The starting design is a nanobody directed against a DUF4258 domain-containing protein from Nitrosotenuis. It sits on the target mainly through CDR3, with smaller contributions from CDR1 and the framework. All structures and effects on binding described here come from computation, not from measurement.

Target sequence: MGSSLGSTQPNRLRVIFTDHARSRAVDRGIDENEIVRIVNNPIEEIFDQKNSNFKCYGQAMDYYIKQTRYLMIVHSGKFNNSVKIITSMWIDPQGLQFYGFNKI

Starting nanobody: QVQLQESGGGLVQAGGSLRLSCAASERIFRLPAMGWFRQAPGREREFLAQIRRKDGKTYYAESVKDRTTISRDNAKNTVYLEMNNLNADDTGIYFCAASPVGDDTEVEEYAYWGQGTQVTVSS

This is the structural model for those sequences.
Amino acid sequence: MGSSLGSTQPNRLRVIFTDHARSRAVDRGIDENEIVRIVNNPIEEIFDQKNSNFKCYGQAMDYYIKQTRYLMIVHSGKFNNSVKIITSMWIDPQGLQFYGFNKI
Amino acid sequence: QVQLQESGGGLVQAGGSLRLSCAASERIFRLPAMGWFRQAPGREREFLAQIRRKDGKTYYAESVKDRTTISRDNAKNTVYLEMNNLNADDTGIYFCAASPVGDDTEVEEYAYWGQGTQVTVSS
């Protein structure tokens, strides 16, 4: 029995967007698919104790200016194989350093 | 080593005014945006005002925009918050904060925070 026990999508993280997170992505010209890709495999992730949430980043193409940029994502952390996106923003390397990232 | 220091809090009479100062290190003062937030007991931090470094544009929360002014003094690396016509709902801890992005006013975009200064409005 158990023909689906191995699942076709093992370990896939369910990424949940609030209306707020979607609205900010639209306003900032950020592709939600890039948010999903980065949160699944970020360059670096840190815990923000002040806000009790997580920050991570990766690289994505900004098609408006035709440049690869860093995209930082604020999220709830993993719970029950899911993650809620709180917001996302374009950021430069100096900005990442101010947030406390170290792999830049 | 890097600091934001608020000052000017304390006890204020209802109907009065406050003027808060936020002294920043040169490194923090050069960030794209600085802002003020406040936190009433049992509540989340509430955005009050932001000032952008490059063009001096200011942004205010709708609830306080008619009686609030944010400004900066580049010679002193200091940002100010002035608020008039205070009432009991203005009681709380007031925080200065700085954002390396300056793209929005959301609390999550601010990387540096002061320790806060208590403002108490008495009737």

Residues are numbered sequentially along each chain, not by an antibody scheme, and belong to the nanobody unless marked as the target's. In CDR3, D103, D104 and E109 pair with target R28, and D104 also with target R24. V101 rests on target M89 and I91. Residues from CDR1 and CDR3 gather around target F98 and Y99, while framework R45 and W113 lie against target K50. This design is the initial running best.

The first mutant combines R27Q in CDR1 with P100F in CDR3. Both original residues pack on target F98, and P100 also on target Y99. The mutant is predicted to bind worse and is set aside. No reliable pose emerges; losing proline's constraint on the loop may matter, but the two replacements cannot be separated.

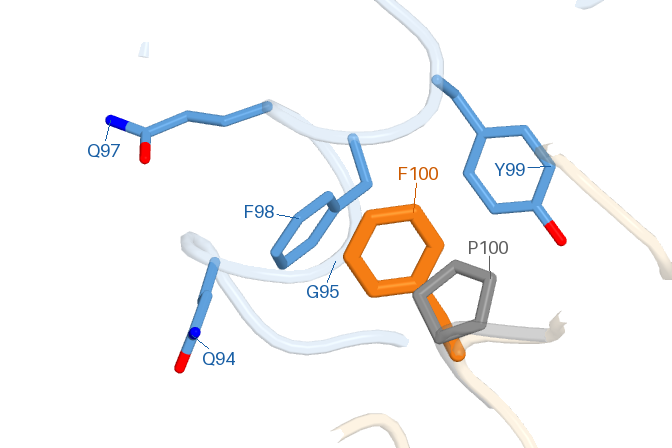
P100F, overlaid on the earlier pose near target F98 and Y99, with the old side chain gray, the new one orange and target residues blue. Throughout, dashed lines are the polar contacts of just the one model drawn; only those that persist from model to model count as bonds in the text.

L31W and D103I replace a CDR1 leucine touching target F98 and a CDR3 aspartate paired with target R28. Together they are expected to hurt, and are dropped. The complex cannot be placed with confidence, so added bulk and lost charge both remain possible causes.

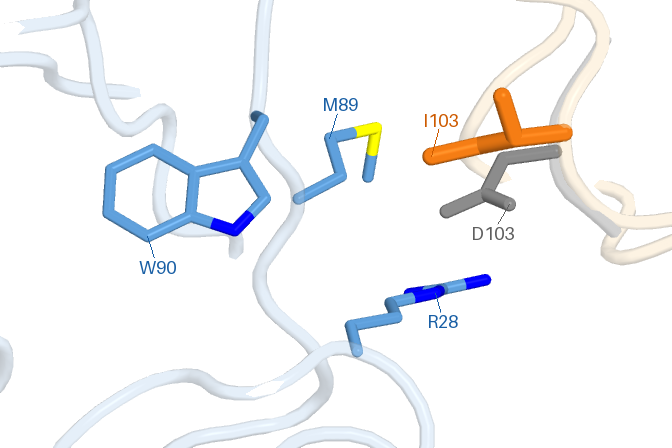
D103I, overlaid on the earlier pose near target R28, M89 and W90.

E106D shortens a CDR3 side chain that lies against target H20. This mutant is predicted to bind better and becomes the running best. D106 forms a hydrogen bond to target H20 and a salt bridge with target R24, although D103 loses its bridge to target R28. The shorter side chain probably places its carboxylate more favorably beside this basic helix.

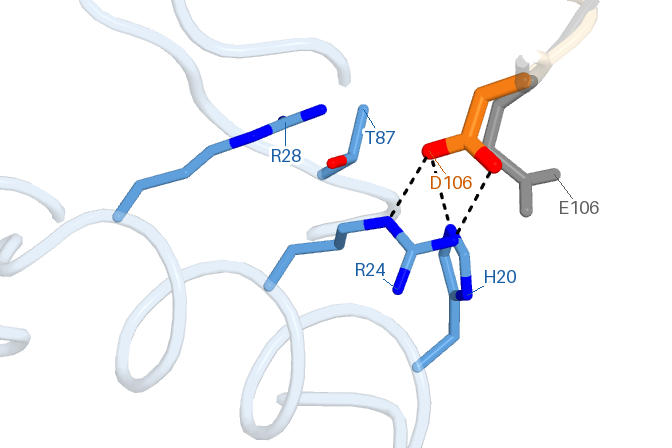
E106D with target H20, R24 and R28.

The next mutant carries D104Y and A111E, both in CDR3. D104 bridges target R24 and R28, and A111 rests on target Y99. Binding is predicted to improve, and both replacements are carried forward. In a shifted pose, Y104 packs on target R28 and M89 and hydrogen-bonds to the backbone of target W90. E111, though near the like charge of target D48, gains a salt bridge and a backbone hydrogen bond with target K50, plus hydrogen bonds to target N51 and Y99. R45 leaves target K50, while R30 reaches target Q94 and D103 pairs with target R69. Exchanging an arginine for a glutamate beside a lysine plausibly helps, but this mutant alone cannot apportion the gain.

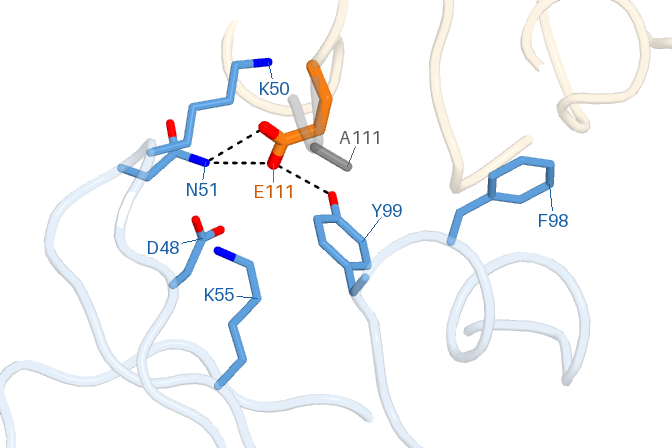
A111E with target D48, K50, N51 and Y99.

E109D shortens the glutamate that pairs with target R28 and packs on it and on target M89. The replacement is expected to hurt and is not kept. D109 retains the salt bridge but neither packing contact, suggesting that length matters as well as charge.

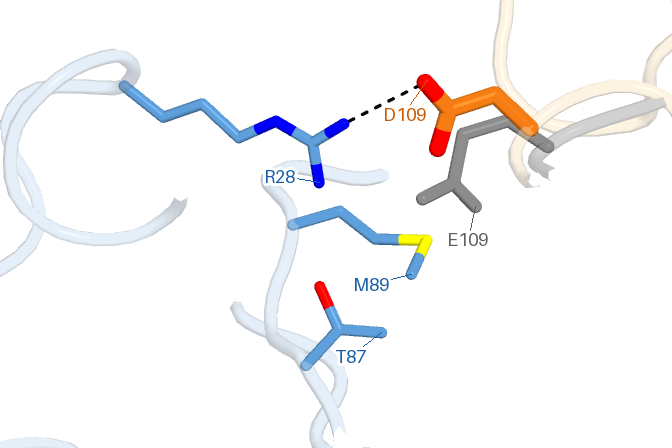
E109D with target R28, T87 and M89.

D106E and E111D exchange the lengths of two acids: D106, now paired with target R24 and R28, and E111, paired with target K50. This mutant is predicted to bind worse, leaving the running best unchanged. E106 keeps the same partners, whereas D111 holds its hydrogen bonds but loses the salt bridge. Shorter reach at 111 is a likely cause, although D106E also undoes an earlier gain.

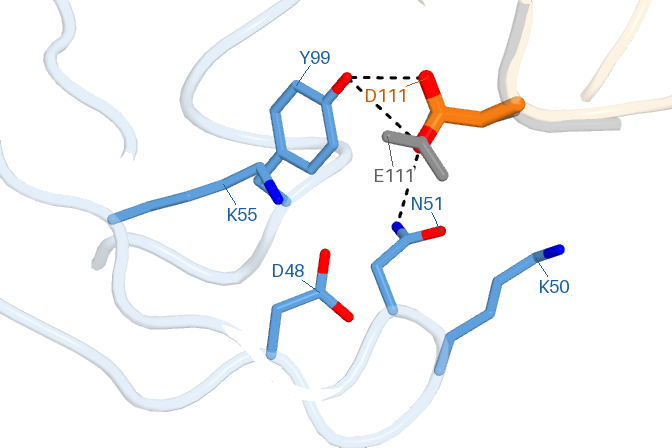
E111D with target D48, K50, N51 and Y99.

D103N removes the charge facing target R69, and the accompanying Y104F removes the hydroxyl from the ring lying by target R28, M89 and W90. Predicted binding is far worse, and the pair is discarded. With no dependable pose, the loss cannot be traced to either replacement.

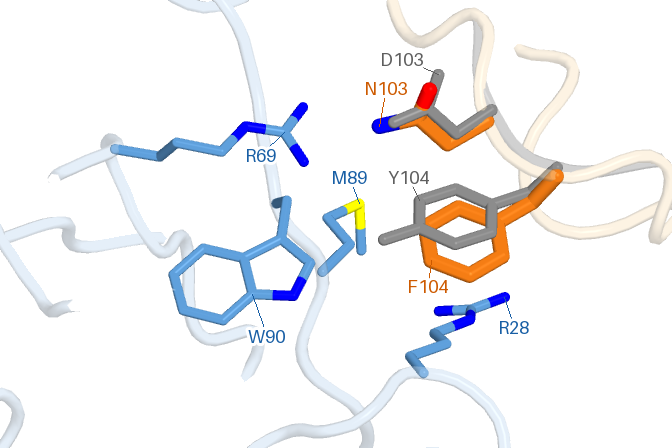
Y104F and D103N, overlaid on the earlier pose near target R28, R69, M89 and W90.

D103N is next paired with E108G, which removes a CDR3 side chain that hydrogen-bonds to target H20 and bridges to target R24. The combination is expected to hurt greatly and is rejected. Its pose is uncertain. Losing two acids that face arginines could be responsible, as could the flexibility of glycine.

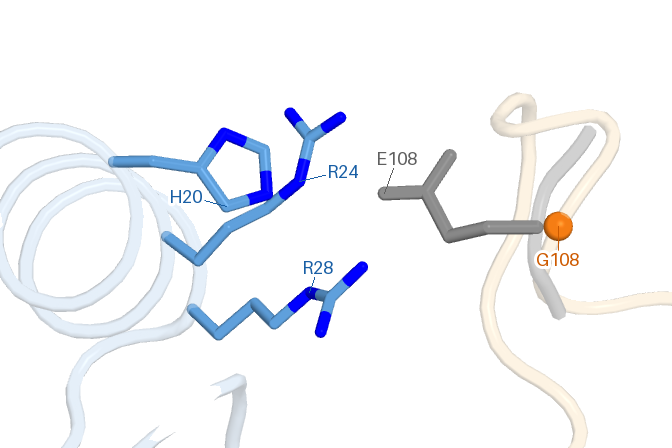
E108G with target H20, R24 and R28.

L31F alone puts an aromatic ring in place of the leucine against target F98. The mutant is predicted to bind far worse, so leucine stays. No convincing pose is found, as with the mutant containing L31W, which suggests that this position accommodates large rings poorly.

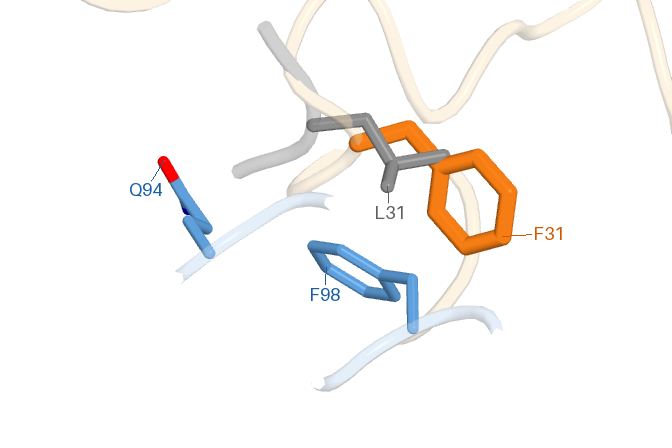
L31F with target Q94 and F98.

R30E and P100R alter a CDR1 residue with a backbone hydrogen bond to target Q94 and the proline resting on target Y99. These replacements are expected to hurt and are not retained. The nanobody adopts a different pose, with E30 grazing target Y64 and R100 packing on target R28 and hydrogen-bonding to the backbone of target D27. These contacts apparently fail to make up for the original arrangement.

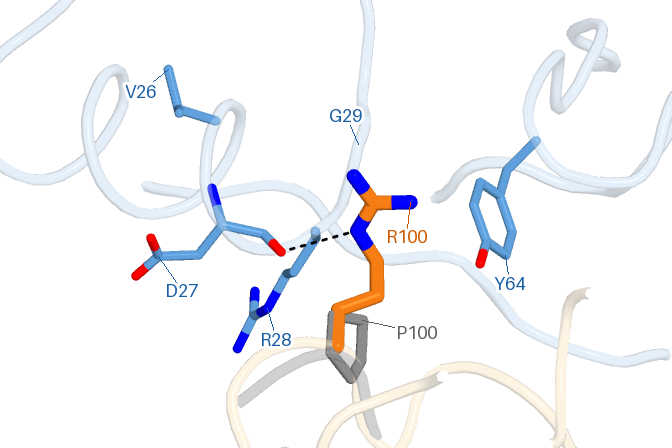
P100R, with the old binder overlaid on the new pose, near target D27, R28 and Y64.

R53K, at a CDR2 position that only brushes target Q94, is combined with Y104F, at the tyrosine bonded to target W90. The mutant is predicted to bind far worse and is dropped. It yields no trustworthy pose. Y104F is common to two large predicted losses, but neither isolates it.

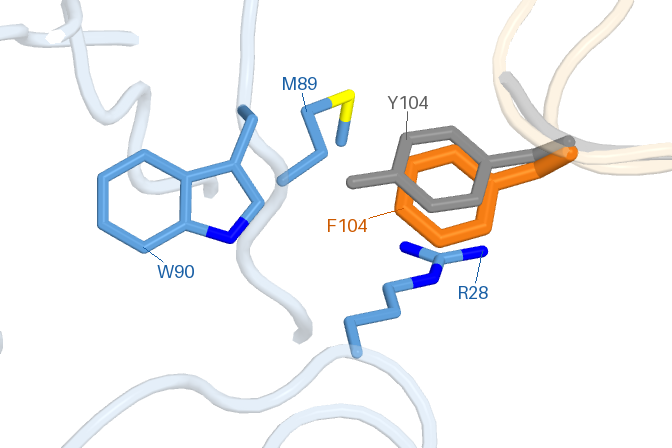
Y104F, overlaid on the earlier pose near target R28, M89 and W90.

R30Y changes only the CDR1 arginine that shares a backbone hydrogen bond with target Q94. It is expected to hurt substantially, and arginine is retained. The hydrogen bond survives, and E109 merely stops packing on target R28, so the contacts do not explain a loss of this size.

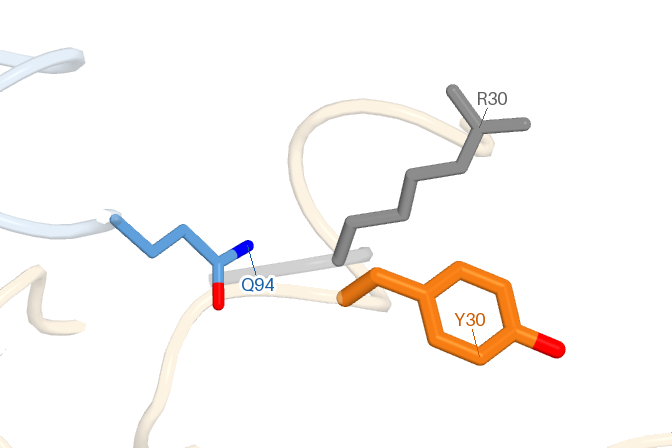
R30Y with target Q94.

G102Q and Y112M change two CDR3 residues, a glycine with no steady target contact and a tyrosine that grazes target K50 and F98. This mutant is predicted to bind better and takes over as the running best. Q102 only skims target D92, but M112 packs on target F98, as P100 and E111 now do too. D103 loses its bridge to target R69, and E109 its packing on target R28. A flexible methionine may let the loop close around target F98, although a contribution from Q102 cannot be excluded.

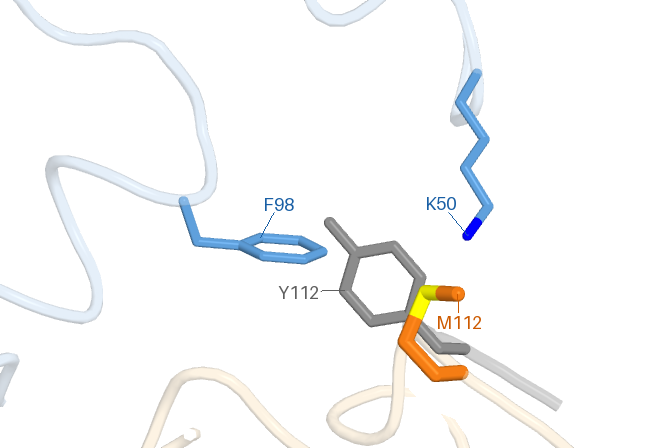
Y112M with target K50 and F98.

V101I adds one carbon to the valine on target M89 and I91. Predicted binding becomes far worse, and valine is kept. I101 touches the same residues, but E111 loses its hydrogen bonds with target K50 and N51. The extra bulk may displace the loop enough to disturb these distant contacts.

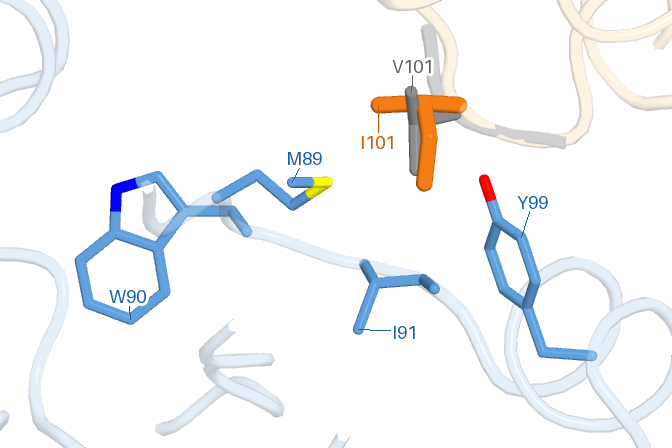
V101I with target M89, W90, I91 and Y99.

E109M substitutes an uncharged chain for the glutamate that bridges to target R28 and rests on target M89. It is expected to hurt and is set aside. M109 packs on both residues but cannot form the salt bridge, so packing alone appears insufficient.

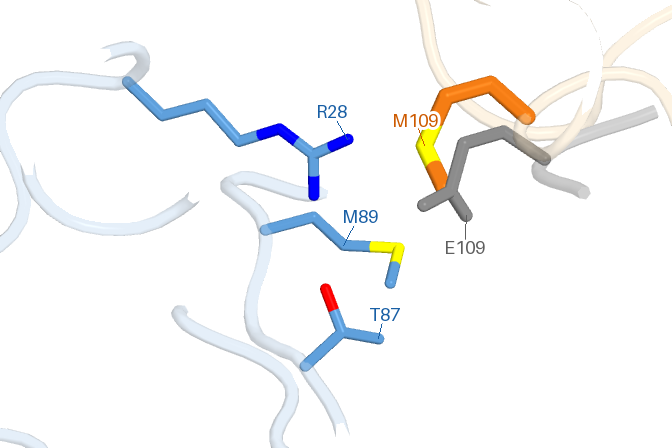
E109M with target R28, T87 and M89.

E111A restores the starting alanine in place of the glutamate that engages target K50, N51, F98 and Y99. The mutant is predicted to bind worse, so E111 remains. A111 keeps only the aromatic packing. The pose shifts: R45 returns to target K50 and I28 meets target F98, while P100, V101 and Y104 each lose a packing partner. This single replacement supports a role for the glutamate in anchoring the loop.

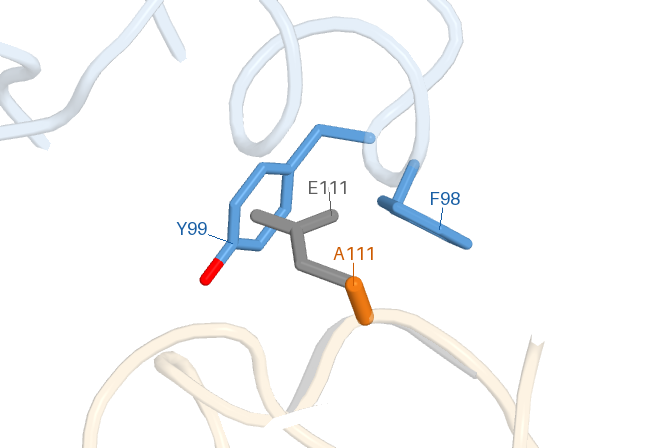
E111A, with the old binder overlaid on the new pose, near target F98 and Y99.

E109N places a shorter, neutral amide at the position contacting target R28 and M89. It too is expected to hurt and is not adopted. N109 offers only a hydrogen bond to target R28. Q102 gains a hydrogen bond to target D92 and D103 regains target R69, but E111 loses target N51. All three replacements at 109 point to a need for both charge and length.

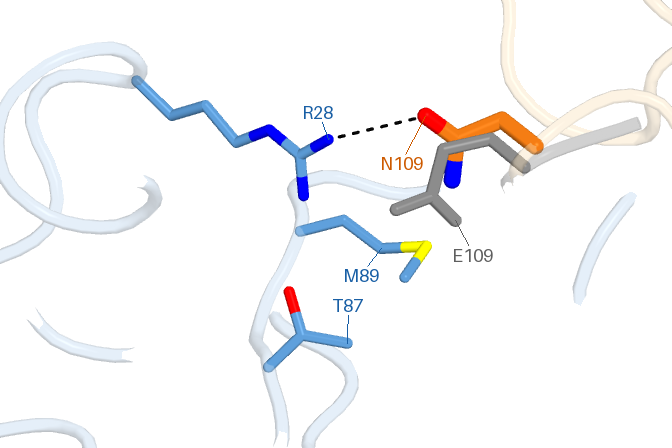
E109N with target R28, T87 and M89.

Y104S removes the ring that packs on target R28 and M89, at the residue hydrogen-bonded to target W90. The mutant is predicted to bind about as well, and the running best stands. S104 hardly reaches target R28, V101 leaves target I91, and E108 loses its bridge to target R24. The contacts do not explain this tolerance, but the tyrosine appears dispensable, making A111E the likelier source of their shared gain.

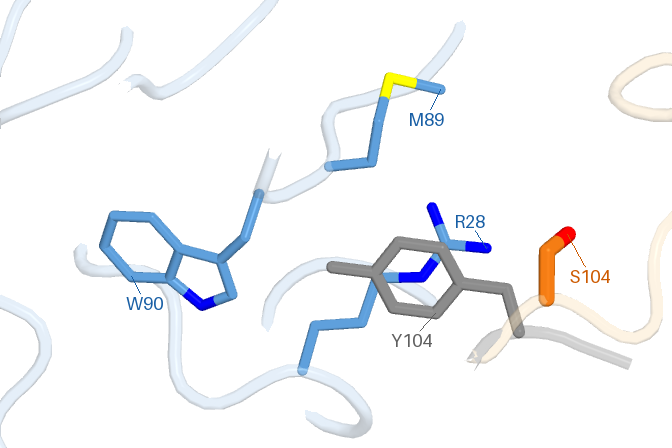
Y104S with target R28, M89 and W90.

The best design overall carries G102Q, D104Y, E106D, A111E and Y112M, all in CDR3. It has a confidently modelled interface and is predicted to bind far better than the starting design.

Final nanobody: QVQLQESGGGLVQAGGSLRLSCAASERIFRLPAMGWFRQAPGREREFLAQIRRKDGKTYYAESVKDRTTISRDNAKNTVYLEMNNLNADDTGIYFCAASPVQDYTDVEEYEMWGQGTQVTVSS

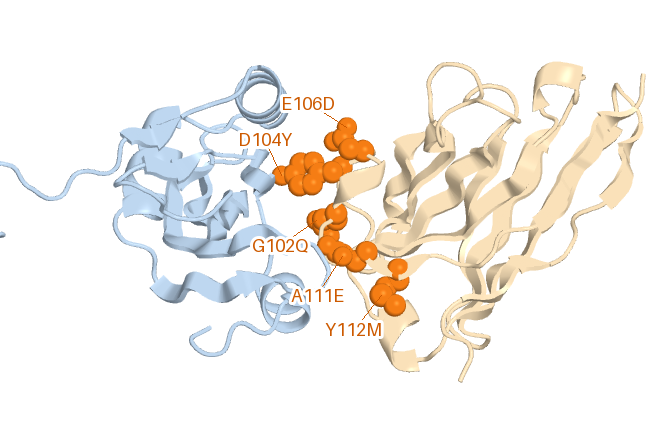
The final complex, with the target pale blue, the nanobody pale orange and the side chains that differ from the start as orange spheres.

For this target, the predictions favor acids of the right length against its basic residues. D106 and E108 face target R24, D106 and E109 face target R28, and E111 engages target K50, N51 and Y99. Aspartate is preferred at 106 and glutamate at 109 and 111. The hydrophobic contacts favor side chains of moderate size: V101 on target M89 and I91, and L31, P100 and M112 around target F98, although the last two are not tested alone. Position 104 accepts tyrosine or serine, while phenylalanine appears only in double mutants with large predicted losses. The predictions argue against aromatic rings at 30 and 31, even one extra carbon at 101, and shortening or neutralizing the glutamates at 109 and 111.